Designing a minibinder against a flagellar brake protein

This site on a gammaproteobacterial flagellar brake protein poses a problem of mixed chemistry. Arginines crowd its strands, while the neighbouring loops offer acidic and nonpolar side chains. An 84-residue helical binder must meet them all, although charged groups give up favorable contact with water when they enter an interface.

Target sequence: MIDVITIDELQSSQHWFRKIDVGTRISIQLLDQKQTRMRAELLGFRIGQYIILRYEEDNSTPVSLIGYSAVVRFLVEDLVGECLAFKTEIKHSVRQPDRIIFLTFPDEIHHRPLRNQQRASTEIPAVIRLRDKESSPSYHGNIVDISSGGCRFVFGEEARNKEVKQLPVVISIGGDKRIIPGEIRSSKLEGEQLTIGVKFNEAQNDLEHGPSGLISELEKQQS

Starting binder: SKNSFDELVEIFFDNYEGAMEDLEDNKDKFSEEELAFFESEFKEAKKKVEELVKNGGSKDDIEDVFVEFFQAKDHFEYQLKKKQ

Nothing here was measured in a laboratory; structures and binding effects alike are computational predictions. Each candidate makes substitutions in the best binder so far, called the parent, and is compared with it.

Candidate 1. The effect of p.Asn3Phe and p.Glu63Lys on binding is predicted to be favorable. Phe3 keeps the backbone hydrogen bond to target Glu77 and trades a hydrogen bond to target Val80 for packing against Glu77, Val80 and Gly81. Binder position 63 still rests on target Leu75, but its repulsion with target Glu77 becomes a salt bridge. The pose shifts, and either substitution could account for the gain. This candidate becomes the parent.

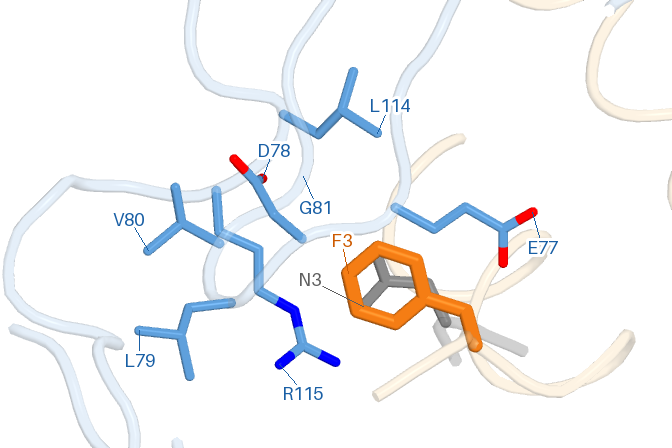
Close-up of p.Asn3Phe near target Glu77, Val80 and Gly81, with the old side chain gray, the new one orange and target residues blue. Here and below, any dashes link polar atoms that lie close in one sampled model; the text counts only contacts that most of the models share.

Candidate 2. Together, p.Asp74Gly and p.His75Glu are expected to weaken binding. Binder Asp74 bridges target Arg73 and Arg112, whereas glycine hardly reaches Arg112. Neither residue at binder position 75 makes a lasting contact, so the missing carboxylate is the likelier cause. The parent stays.

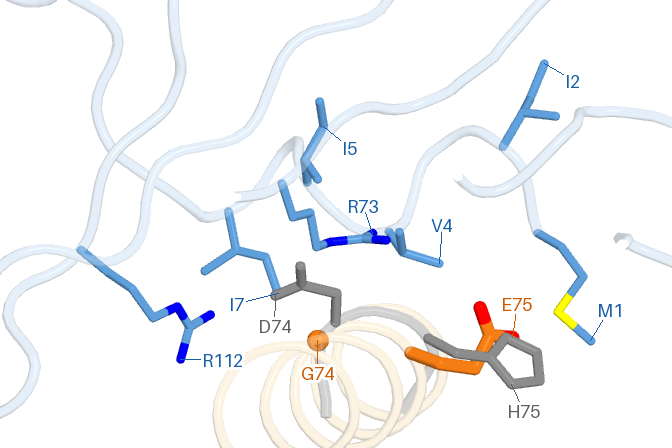
The substitutions p.Asp74Gly and p.His75Glu, with target Ile2, Arg73 and Arg112.

Candidate 3. With p.Asp6His, p.Glu17Gln and p.Gln71Arg, predicted affinity falls. Binder Arg71 brings positive charge close to target Arg37, Gln17 gives up a salt bridge to target Lys199, and His6 loses a marginal contact. The pose also moves. Repulsion and lost pairing may both contribute, and the candidate is dropped.

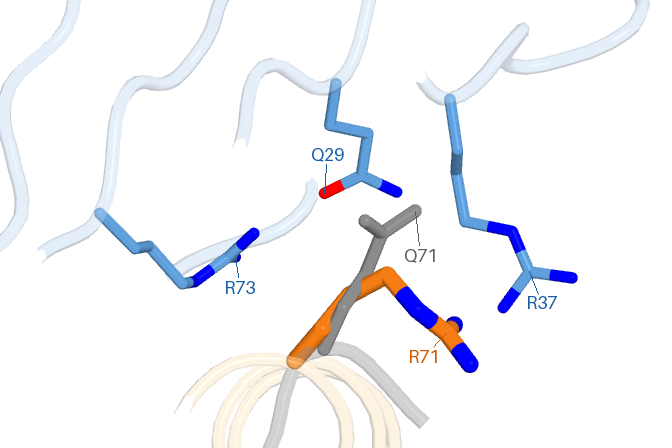
The substitution p.Gln71Arg beside target Gln29, Arg37 and Arg73.

Candidate 4. Carrying p.Asp64Tyr, p.Phe66Leu and p.Gln71Glu, the design is predicted to bind more strongly than its parent. Binder Glu71 adds a hydrogen bond to target Gln29 and a salt bridge to Arg37. Tyr64 gives up salt bridges to target Arg25 and Arg39, but lies against both and hydrogen-bonds to the Ala40 backbone. Leu66 loses most of the phenylalanine's contact with target Leu75 and Leu114. The new charge pair is a plausible, though unisolated, source of the gain. All three substitutions are carried forward.

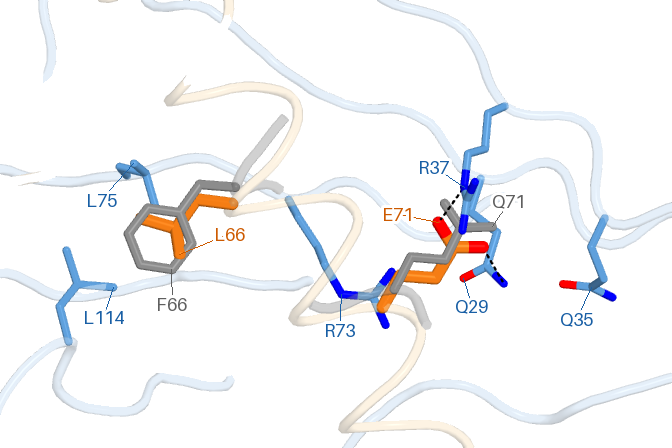
The substitutions p.Gln71Glu and p.Phe66Leu, with target Gln29, Arg37, Leu75 and Leu114.

Candidate 5. For the binder with p.Asp60Tyr and p.Asp74Glu, modelled association is disfavored relative to the parent. Tyr60 still touches target Arg25 but cannot form the aspartate's salt bridge. Glu74 keeps its bridges to target Arg73 and Arg112, while losing contact with Thr6. Either the lost charge or the longer acid could be responsible. Neither is kept.

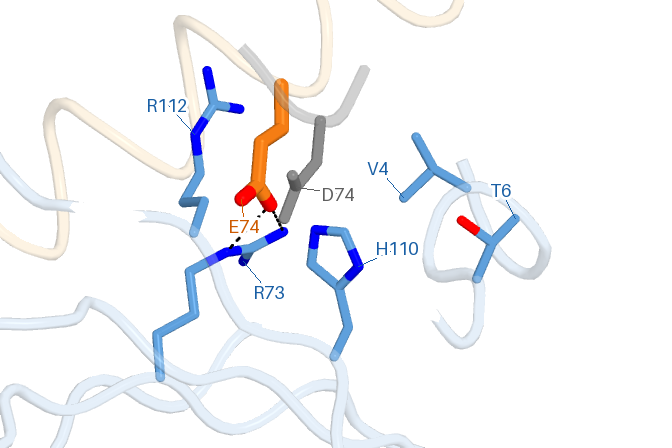
The substitution p.Asp74Glu near target Thr6, Arg73 and Arg112.

Candidate 6. Think of p.Phe3Val with p.Glu71Ile as a large downgrade to predicted binding. Binder Val3 still touches target Glu77 but loses the backbone hydrogen bond and the contact with Gly81. Ile71 lies against target Arg37 and Arg73, with no polar group to pair with Arg37 or Gln29. Two separate patches suffer at once, which may explain the size of the loss. The parent stays.

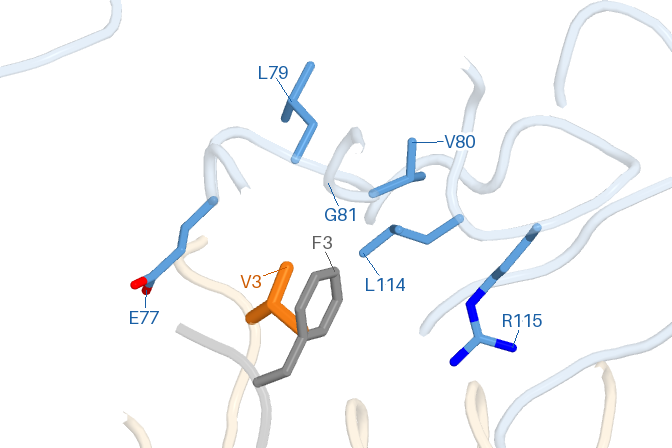
The substitution p.Phe3Val beside target Glu77, Val80 and Gly81.

Candidate 7. The computed effect of p.Ser4Trp, p.Lys63Tyr and p.Glu71His is unfavorable. In a shifted pose, binder Trp4 meets target residues 197 to 199, Tyr63 hydrogen-bonds to the backbone of target Arg25 and Leu75, and His71 hydrogen-bonds to target Gln29 and Arg73. These additions apparently fail to repay the lost salt bridges to target Glu77 and Arg37, and the candidate is dropped.

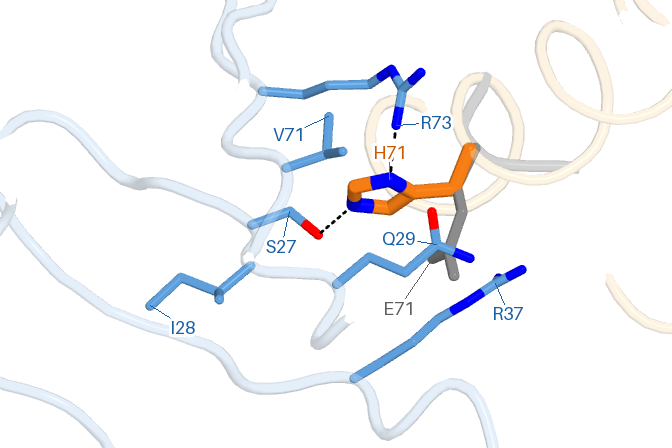
The substitution p.Glu71His near target Gln29, Arg37 and Arg73, with the old binder laid onto the new pose.

Candidate 8. The pair p.Asn15His and p.Asp60Asn is expected to leave binding about as it is. Binder His15 preserves the hydrogen bond to the backbone of target Leu114. Asn60 stays against target Arg25 without a salt bridge, suggesting that this charge pair is dispensable. The parent is retained.

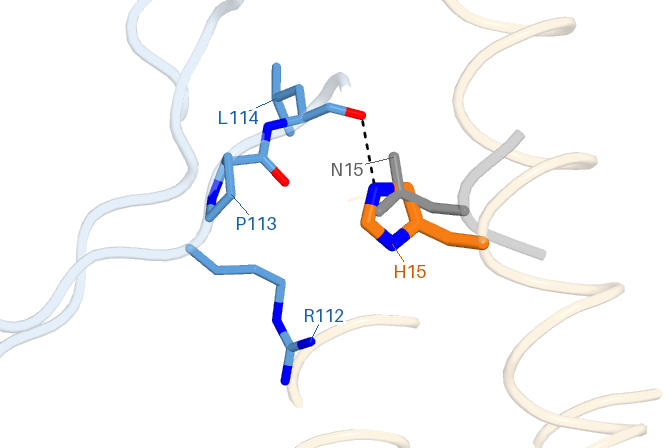
The substitution p.Asn15His beside target Arg112, Pro113 and Leu114.

Candidate 9. With p.Glu68Gln and p.Tyr78Asn, predicted affinity stays roughly where it was. Binder Gln68 still rests on target Arg37 but loses the salt bridge to Arg39, and position 78 has no steady contact before or after. This bridge too seems to add little. The parent is unchanged.

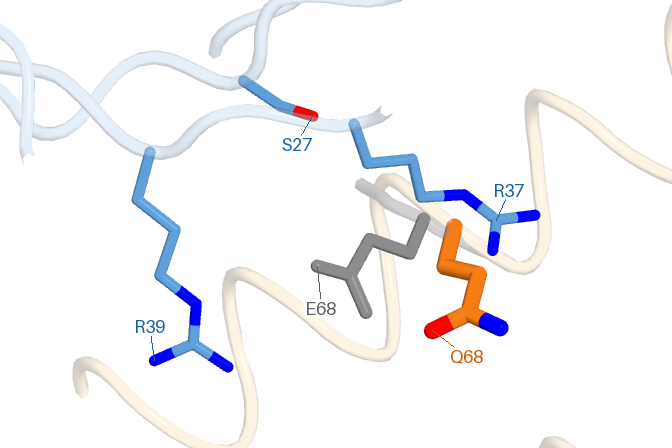
The substitution p.Glu68Gln with target Ser27, Arg37 and Arg39.

Candidate 10. Carrying p.Phe3Asp and p.His75Ile, the design is predicted to be a far weaker binder. Asp3 gains a salt bridge to target Arg115 but abandons the ring's packing on target Glu77 and Gly81, along with the backbone hydrogen bond. Binder Ile75 exchanges contact with target Ile2 for glancing contacts. A charge pair appears a poor replacement for the aromatic ring, and neither substitution is kept.

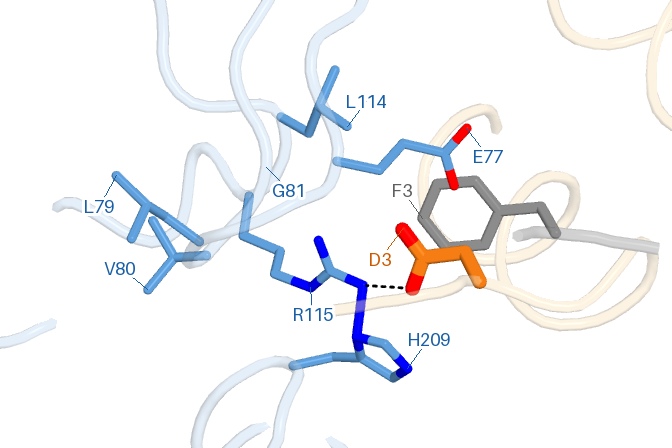
The substitution p.Phe3Asp near target Glu77, Gly81 and Arg115.

Candidate 11. For the binder with p.Phe3Asn, p.Phe70Asp and p.His75Leu, modelled association is strongly disfavored. Asn3 keeps the backbone hydrogen bond to target Glu77 but not the packing. Asp70 pairs with target Arg112, yet loses Leu114 and places a charge against Cys83. Binder Leu75 makes no lasting contact, and the pose shifts. Removing both rings probably costs more nonpolar contact than the salt bridge repays. The parent stays.

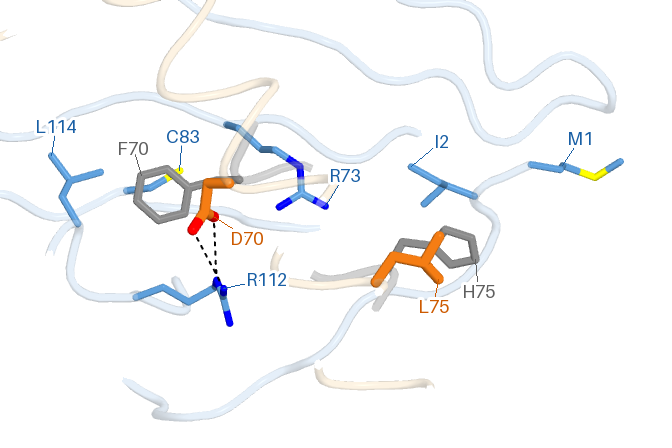
The substitutions p.Phe70Asp and p.His75Leu, with target Ile2, Cys83, Arg112 and Leu114.

Candidate 12. Think of p.Leu66Pro with p.Tyr78Arg as a predicted downgrade. Proline removes only a faint contact with target Leu75, but it lacks the backbone NH that a helix needs. Nearby, binder Lys63 and Val67 lose packing on target Leu75 and Ser27, respectively. Binder Arg78 also approaches the like charge of target Arg73. Helix distortion and repulsion are both plausible, and the candidate is dropped.

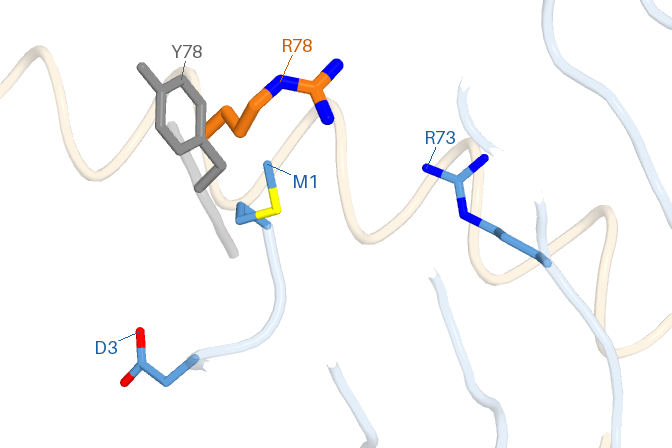
The substitution p.Tyr78Arg near target Met1, Asp3 and Arg73.

Candidate 13. The predicted effect of p.Ser1Asn and p.Glu68Asp is unfavorable. Binder Asp68 keeps the salt bridge to target Arg39 and adds one to Arg37. Asn1, like serine, only grazes target Glu77 and Asp78, although neighbouring binder Lys2 loses its contact with that glutamate. The contacts do not clearly explain the decline. The parent stays.

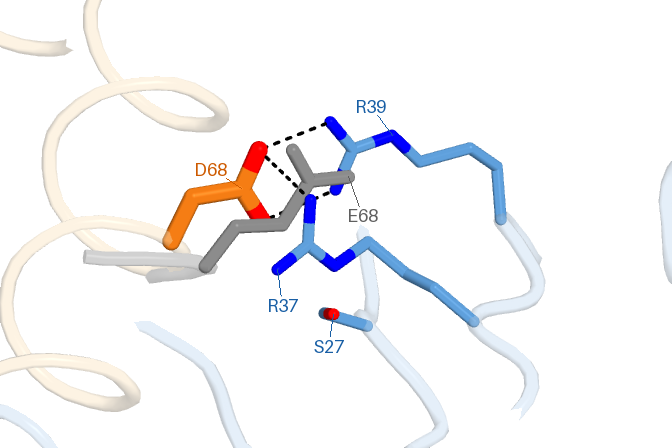
The substitution p.Glu68Asp with target Ser27, Arg37 and Arg39.

Candidate 14. The combination of p.Glu17Asp, p.Tyr64Asp and p.Glu68Asp is expected to leave binding essentially unchanged. Binder position 17 switches partners from target Lys199 to Arg185. Asp64 trades the hydrogen bond to target Ala40 for a salt bridge to Arg25, and Asp68 again pairs with target Arg37 and Arg39. Meanwhile, binder Asp60 loses its bridge and Glu71 its hydrogen bond, so gains and losses may cancel. The parent is retained.

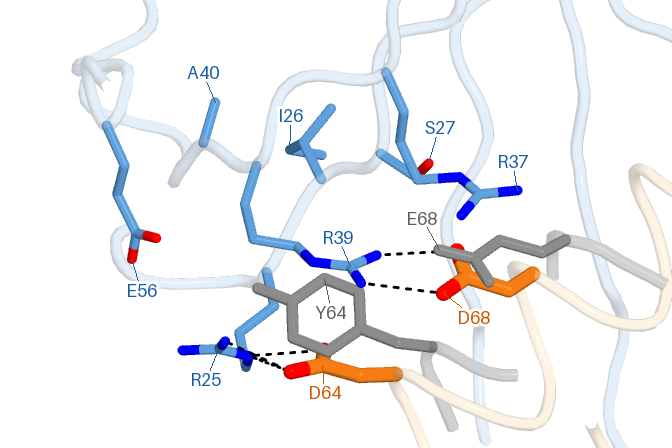
The substitutions p.Tyr64Asp and p.Glu68Asp, with target Arg25, Arg37, Arg39 and Ala40.

Candidate 15. With p.Glu71Lys and p.Asp74Glu, computed affinity falls. Binder Lys71 turns attraction to target Arg37 into repulsion and loses the hydrogen bond to Gln29. Binder Glu74 this time hardly engages target Arg73 and Arg112. The result fits the earlier losses involving these two positions, and neither substitution is kept.

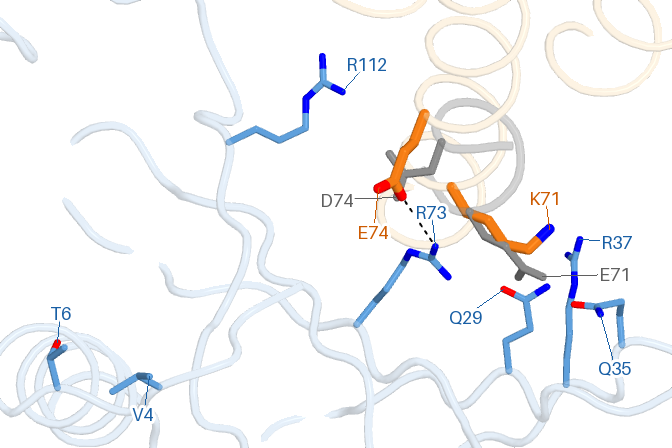
The substitutions p.Glu71Lys and p.Asp74Glu, with target Gln29, Arg37, Arg73 and Arg112.

Candidate 16. Carrying p.Tyr64Asp and p.Lys73Leu, the design is predicted to bind more strongly than its parent. Binder Asp64 again bridges target Arg25 and Arg39. Binder Leu73 replaces a charge that opposed target Arg112 with a nonpolar side chain resting against it. As the pose shifts, binder Phe3 reaches target Leu114, and binder Glu10 pairs with target Arg119. Asp64 brought no net gain in candidate 14, which points toward the leucine without isolating it. This candidate becomes the parent.

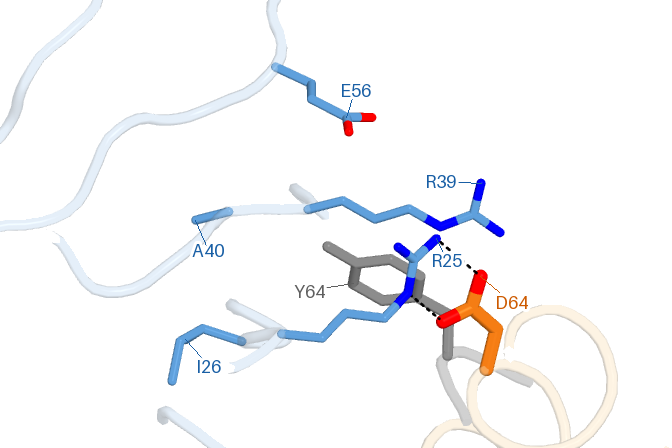
The substitution p.Tyr64Asp beside target Arg25, Arg39 and Ala40.

Candidate 17. For the binder with p.Phe13Asp and p.Glu17Asp, modelled association is on par with the parent. Neither position holds a steady target contact before or after, and the loss of binder Glu10's bridge to target Arg119 has little apparent cost. The parent stays.

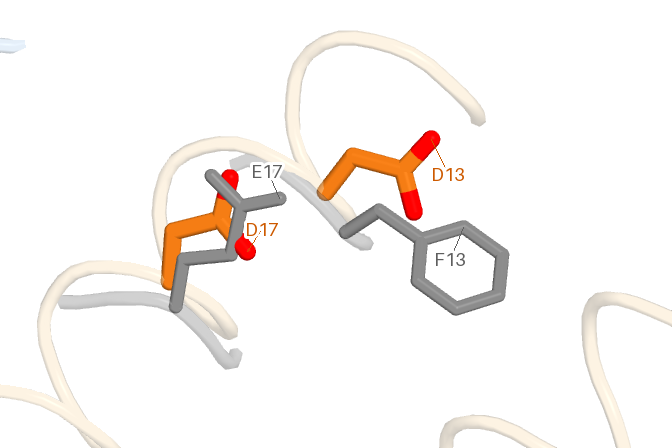
The substitutions p.Glu17Asp and p.Phe13Asp, with no target residue near enough to be drawn.

The best design overall is candidate 16, predicted to bind far better than the start, with a confidently modelled interface. Its net substitutions are p.Asn3Phe, p.Glu63Lys, p.Phe66Leu, p.Gln71Glu and p.Lys73Leu.

Final binder: SKFSFDELVEIFFDNYEGAMEDLEDNKDKFSEEELAFFESEFKEAKKKVEELVKNGGSKDDIKDVLVEFFEALDHFEYQLKKKQ

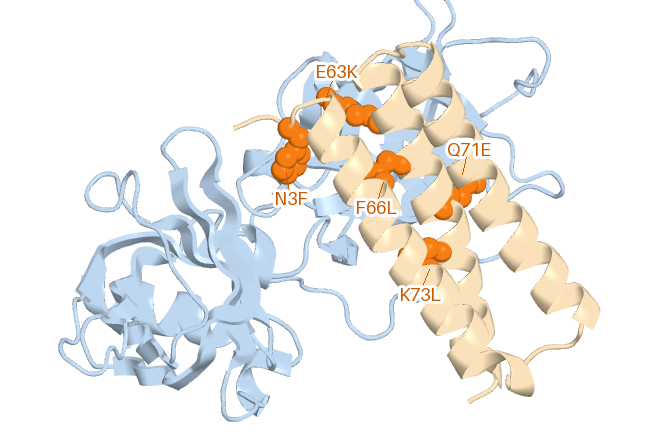
The whole final complex, with the target pale blue, the binder pale orange and side chains that differ from the start as orange spheres.

The predictions favor a binder that combines nonpolar packing with well-placed charges, although every substitution was assessed alongside others. Binder position 3 appears to need an aromatic ring against target Glu77, Gly81 and Leu114, since every candidate that removed it fared far worse. Binder Phe70 covers target Cys83, Arg112 and Leu114, with Ile11 and Val67 extending the packing.

Along the binder's third helix, the predictions favor glutamate at 71 for target Gln29 and Arg37, aspartate at 74 for target Arg73 and Arg112, lysine at 63 for target Glu77, and leucine at 73 against target Arg112. Position 64 accepts aspartate or tyrosine, and positions 60 and 68 tolerate neutral amides. The predictions argue against positive side chains facing the target's arginines, proline within this helix, removing or lengthening binder Asp74, and trading the interface's phenylalanines for extra salt bridges.